Mutating a minibinder against a Nudix hydrolase

A phenylalanine on one strand of the target, a Nudix hydrolase domain-containing protein from Actinomycetes, lies beneath a cluster of side chains from a 63-residue starting minibinder. Nearby, a binder strand pairs with the target's N-terminal strand, and a binder helix rests alongside. All structures and binding outcomes here are computed, and none comes from an assay.

Target: MEYQLPISVKLVVDYHGRVPLLRNERDEWELPGGKLEPGETPEEGVCREVAEELGLTVASVDIIDSWVYEITPVRHVFVVSYGARYRDAEDLVYSAEHKELGVFGYDEVAALPMPEPYKRTIDRWRRRLG

Starting binder: MKIEEVIKVLKMEEVGVDEDTGKPIWRLKIEASPEDINEVLKNSDGNASIVLDGDSLYIYVRR

Modelled complex:
């Protein structure tokens, strides 16, 4: 039996040593990103979502991880996470985007109400940056 | 790297022919590293999909 999963692309942005996250309707923090659209490369998709959600222009991303996320027992999505190091002077602009913005130190992430795979991928990005 | 090189390097399995284009379809089982999965995704011009087939997860490439 074949079942095609939608792909969700997520970005860990190291924003001057901190991590921008978005609060969802369940009062949990999540990584910026969203569903990959037809015909879109992962970089195109994640850069589009981050520009919409954080007001940042990200030039390049590095692959971190991938996993299956169960939304419901009958709905799954394949998550691919990427990392970026943002060094430019642009301020975060959380305009009329549909999510709350929080900017956290890496040491704060473990205590956040957030799914464990997101915490894991943030920690992996931190370790890669040194 | 061109997708043809990625298919060869990763030894992706040829599994059929796309009826719309007449070109081969390849797949790679997703127990591979995220890096390998990403190489397929970024080089497929949006023509890759993630498919659960039985107990295994695959990334398919169509031309």
């Amino acid at each position: 039996m074949e079942y095609q999963l939608p792909i969700s692309v997520k970005l860990v942005v190291d924003y001057h040593g901190r991590v921008p996250l978005l609060r969802n309707e369940r009062d949990e923090w999540e990584l910026p990103g969203g569903k990959l659209e037809p015909g879109e490369t992962p970089e195109e998709g994640v850069c589009r979502e981050v520009a919409e959600e954080l007001g940042l222009t990200v030039a390049s991303v590095d692959i971190i991880d991938s996993w299956v996320y169960e939304i419901t027992p009958v709905r799954h999505v394949f998550v691919v996470s990427y990392g970026a190091r943002y060094r430019d002077a642009e301020d975060l602009v959380y305009s009329a985007e549909h999510k709350e913005l929080g900017v956290f130190g890496y040491d704060e992430v473990a205590a956040l109400p957030m799914p464990e795979p997101y915490k894991r991928t943030i920690d992996r990005w931190r370790r890669r940056l040194g | 790297m061109k997708i043809e090189e990625v298919i060869k390097v990763l030894k992706m399995e040829e599994v059929g022919v796309d009826e719309d284009t007449g070109k081969p379809i390849w797949r790679l089982k997703i127990e591979a590293s995220p890096e390998d999965i990403n190489e397929v995704l970024k080089n497929s011009d949006g023509n890759a999909s993630i498919v659960l087939d039985g107990d295994s997860l695959y990334i398919y490439v169509r031309r």

Each mutant is made from and compared with the template, meaning the best design so far.

Does L52K/D53V compromise recognition of the target? On the binder's pairing strand, L52 makes a backbone hydrogen bond with target Y3, and D53 lies against target E2. No, predicted recognition improves. K52 keeps the backbone bond and also packs on Y3, while V53 still touches E2. Removing an acid from beside another acid probably relieves repulsion, though either mutation could contribute. This mutant becomes the template.

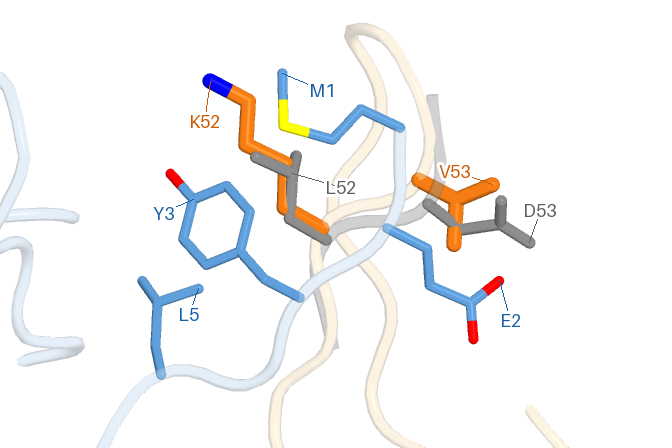
L52K/D53V near target M1, E2, Y3 and L5, with old side chains in gray, new ones in orange and target residues in blue. Each close-up shows one of several predicted models, with close polar atoms joined by dashes; some don't hold up in repeat predictions, and the text doesn't count them.

Is I30L/P34G/D45L a gain or a loss? Binder loop residue I30 touches target F78, P34 in the second helix rests on target D65, and D45, in a loop, grazes target G39. Seemingly a loss in predicted binding. L30 keeps F78 and L45 only brushes G39 and E40, while G34 gives up D65 and hardly reaches I63. Binder N38 also loses its packing on target Y82, although V51 picks up target Q4 and L57 picks up V68. Trading a rigid proline for glycine may loosen the helix, but that change is not tested alone.

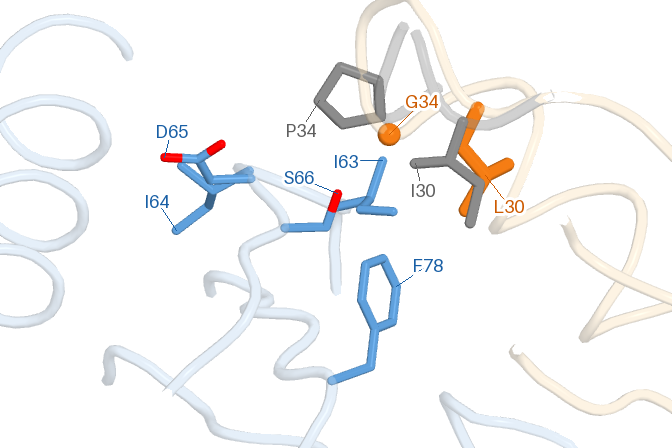
P34G and I30L near target I63, D65 and F78.

Is L41W/V51A something I'd regret ordering? Binder L41, in the second helix, sits against target P42, and V51, on the pairing strand, against target E2. Probably; predicted binding gets much worse. No reliable complex emerges, so there are no new contacts to read. Tryptophan may be too bulky for the leucine's place, and alanine is less suited to a strand than valine.

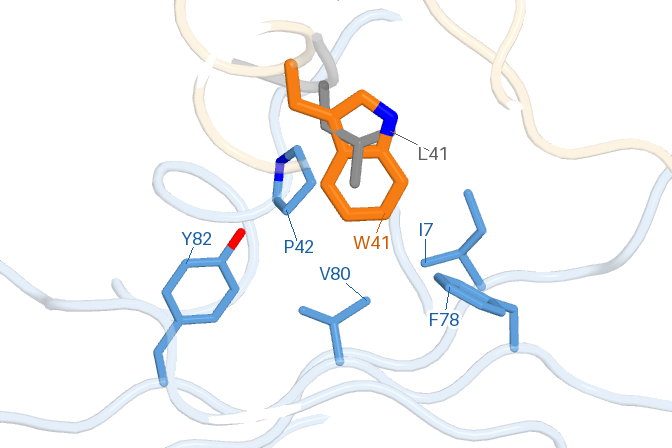
L41W near target I7, P42, F78, V80 and Y82.

Hypothetically, would P34Y/V53P/L57I make the binder worse or better? Its P34 touches target D65, V53 touches E2, and L57, on the fourth strand, covers L5 and F78. Far worse, by prediction, with no dependable binding arrangement. Proline lacks a backbone NH and could distort the pairing strand, while tyrosine could crowd the helix contact. The three effects cannot be separated.

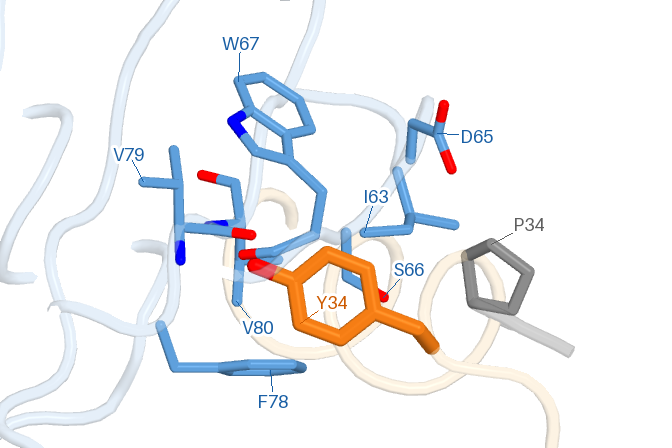
P34Y, laid onto the template's pose, near target I63, D65, W67 and F78.

Is I37R/I50L/L57R predicted to bind worse? Binder I37, in the second helix, touches target F78, and L57 touches L5 and F78. Binder I50, on the pairing strand, bonds to target L5 through the backbone and packs on L5, I7 and F78. Yes, it is predicted to bind far worse, and its placement becomes uncertain. Two arginines in this hydrophobic cluster would bury charge, a plausible cause whatever the leucine does.

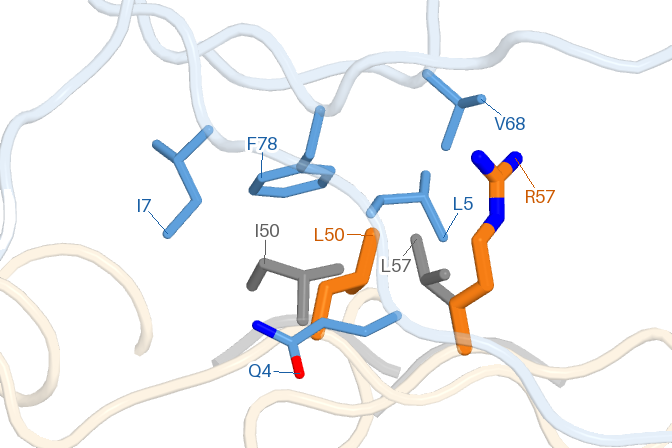
I50L and L57R, laid onto the template's pose, near target L5, I7, V68 and F78.

Would the binder do better or worse after K42E/I50L? Its helix residue K42 lightly touches target T41 and P42, and I50 sits among target L5, I7 and F78. Much worse, apparently, as the prediction finds no convincing docking. Leucine lacks the beta branch that suits isoleucine to a strand, and glutamate brings negative charge near target E40 and E43. Both I50L mutants fare badly, but each has other suspects.

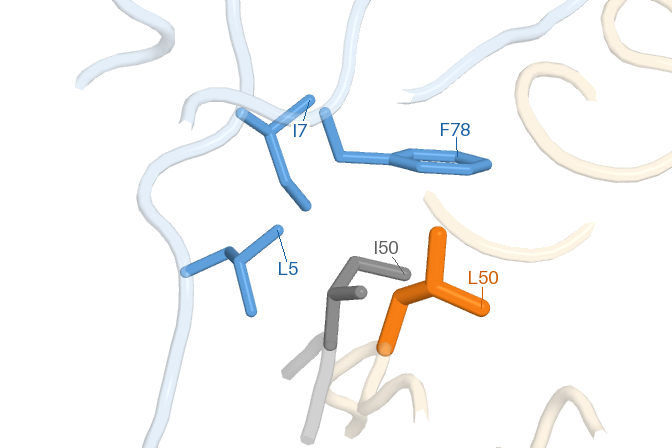
I50L, laid onto the template's pose, near target L5, I7 and F78.

Does L41R/G46R compromise recognition? Binder L41 rests on target P42, and the loop residue G46 skims target G39 and E40. Yes, predicted recognition is severely compromised, leaving no trustworthy complex. Arginine at 41 would put charge beside nonpolar surface, and the loop may need glycine's flexibility.

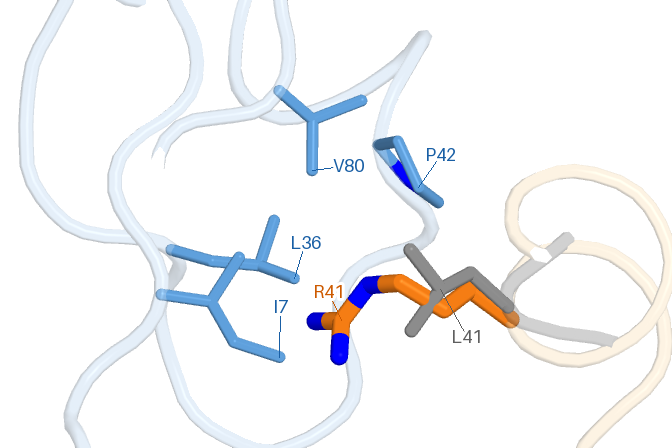
L41R, laid onto the template's pose, near target I7, L36, P42 and V80.

What of L41K/V53I, a gain or a loss? Binder L41 contacts target P42, and V53 contacts target E2. Seemingly a large loss, since the modelled binder has no assured position. Valine to isoleucine is a mild step, so suspicion falls on the lysine. The poor results with tryptophan, arginine and lysine suggest that 41 needs a moderately sized hydrophobic residue, though none is tested alone.

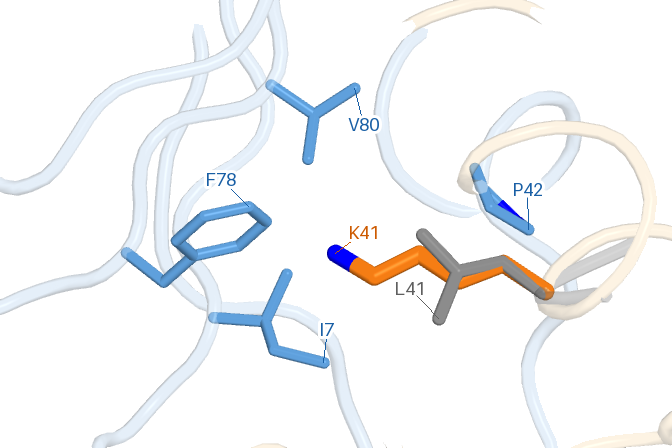
L41K, laid onto the template's pose, near target I7, P42, F78 and V80.

Would I regret ordering I50V/L57F? Binder I50 packs on target L5, I7 and F78, and L57 on L5 and F78. No, it greatly improves predicted binding. V50 retains the isoleucine's packing and the backbone bond to L5. F57 keeps L5 and trades F78 for V68 and H76, while binder I30 gains target V68 and K52 gains H76. The ring seems to spread the hydrophobic contact, perhaps using room left by the smaller, still beta-branched valine. The pair goes into the template.

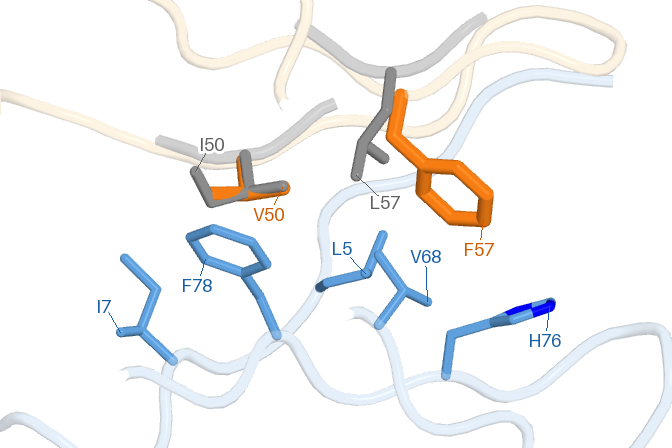
I50V/L57F near target L5, I7, V68, H76 and F78.

Would I30V/E35Y/N38H make predicted binding worse or better? Binder I30 now touches target V68 and F78. In the second helix, E35 grazes target I63, and N38 packs on I63 and Y82, hydrogen bonding to the latter. Better, in the prediction. V30 keeps only F78, but Y35 settles against I63. H38 preserves the asparagine's contacts and adds packing and a hydrogen bond with target E43, which also forms a salt bridge with binder K42. Covering I63 and pairing with E43 probably anchor the helix, though no single mutation can be credited. All three join the template.

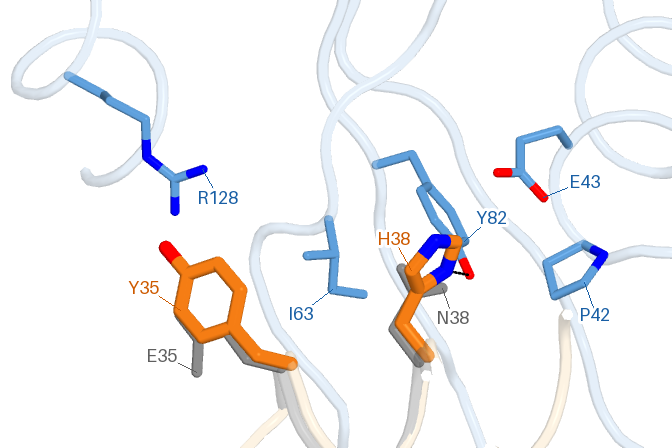
N38H and E35Y near target E43, I63 and Y82.

Is D45N/V51Y expected to bind worse? Binder D45 just reaches target G39, and V51 in this template only brushes target E2 through L5. No, about equally, as computed. N45 remains marginal. Y51 packs on target Y3 and Q4 and hydrogen bonds to Q4, and binder L41 gains target V80, but binder S49 loses Q4. The gains may be offset by that loss, and the template stays.

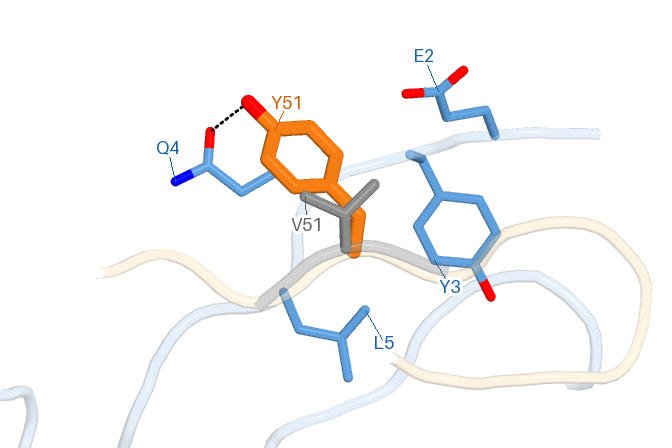
V51Y near target E2, Y3, Q4 and L5.

Would modelled binding be better or worse after G46F/S49Y? Binder G46 skims target G39 and E40, and S49, on the pairing strand, touches target Q4. Far worse, the prediction says. The binder shifts, neither new ring finds a lasting contact, and binder P34 loses target I64. The loop may depend on glycine, or the added bulk may not fit the original arrangement.

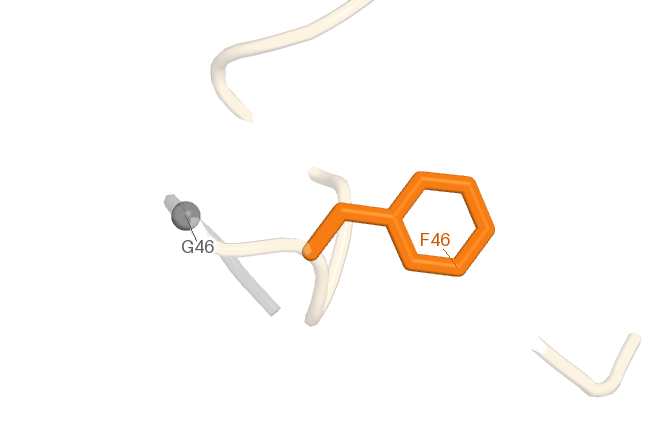
G46F, with the old binder laid onto the new pose and no target residue close enough to be drawn.

Does N47R/S49E compromise recognition? Binder loop residue N47 has no stable contact with the target, and S49 lies against target Q4. No, predicted recognition is essentially unaffected. R47 also stays clear, E49 keeps Q4, and binder G46 gains a backbone hydrogen bond with target G39. Both positions seem to tolerate long polar side chains, but the extra bond brings no evident benefit, and the template is kept.

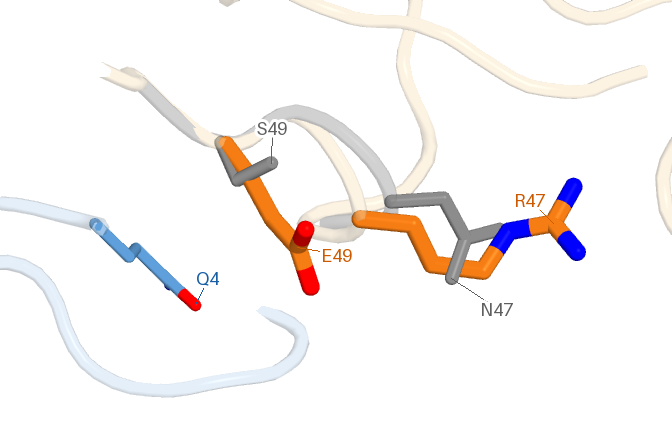
S49E and N47R, with target Q4.

Is T21S/N47R/V51Y a gain or a loss? Binder loop residues T21 and N47 make no consistent target contact, and V51 skirts target E2 through L5. Seemingly neither; a predicted wash. S21 and R47 remain unengaged, and Y51 again packs on Y3 and Q4 with a hydrogen bond to Q4. Binder S49 loses Q4 and H38 loses its packing on target E43, so contacts seem to be exchanged without net gain. The template stands.

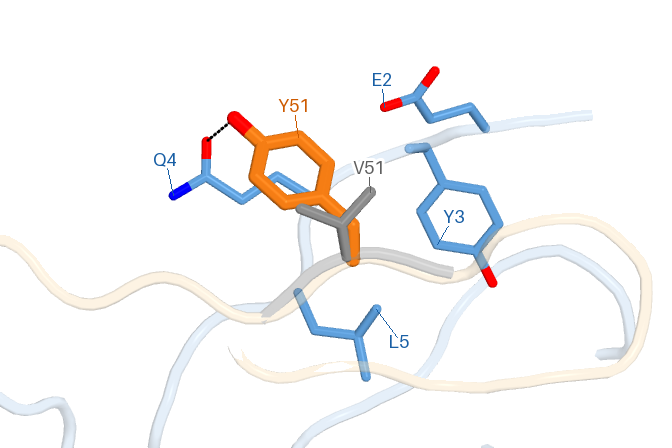
V51Y near target E2, Y3, Q4 and L5.

Is E5D/V51Y an order I'd regret? Binder E5, in the first helix, has no regular contact with the target, and V51 only grazes target E2 through L5. Not really; predicted binding is about unchanged, as is the template. D5 stays out of contact. Y51 packs on E2, Y3 and Q4 and bonds to Q4, and once more binder S49 loses Q4. Across three mutants, the tyrosine appears to take over a contact the serine already supplies.

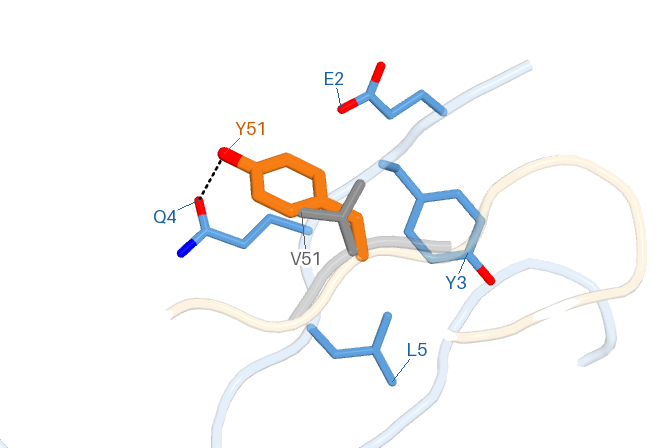
V51Y beside target E2, Y3, Q4 and L5.

Would P34N/Y35F make the binder worse or better? Its P34 now sits on target I63, I64 and D65, and Y35 on I63. Much worse, as modelled. N34 keeps I63 and D65 and hydrogen bonds to the backbone of I64, but F35 has no lasting contact, and the salt bridge from binder K42 to target E43 disappears. Every mutant replacing P34 fares worse, so proline may help set the helix in place, although the lost tyrosine hydroxyl could also matter here.

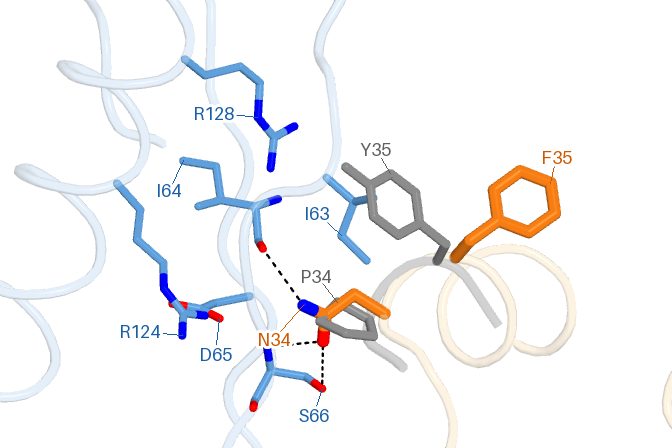
P34N/Y35F near target I63, I64, D65 and R124.

The best design overall is I30V/E35Y/N38H/I50V/L52K/D53V/L57F. It is predicted to bind far better than the starting binder, with a confidently modelled interface.

Final binder: MKIEEVIKVLKMEEVGVDEDTGKPIWRLKVEASPYDIHEVLKNSDGNASVVKVGDSFYIYVRR

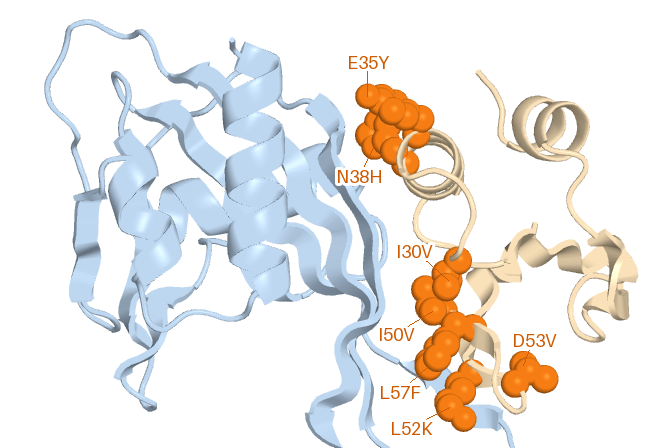
The whole final complex, with the target in pale blue, the binder in pale orange and side chains that differ from the start as orange spheres.

What does this target want from a binder? The predictions favor backbone pairing from binder 50, 52 and 54 to target L5, Y3 and M1, with an uncharged residue at 53 beside target E2 and lysine at 52 against Y3 and H76. They favor aliphatic side chains at binder 30, 37 and 50 around target F78, with valine at 50 accompanied by phenylalanine at 57 reaching L5, V68 and H76. Along the binder helix, they favor P34 and Y35 over target I63, H38 bonding to E43 and Y82, L41 on P42, and K42 paired with E43.

Since the mutations come in groups, the cautions are inferences. The predictions disfavor charge in the hydrophobic cluster, large or charged residues at 41, leucine at 50, proline in the pairing strand, and replacing P34 or G46. Binder positions 5, 21, 47 and 51, and glutamate at 49, look tolerant, with no predicted gain from the changes tried.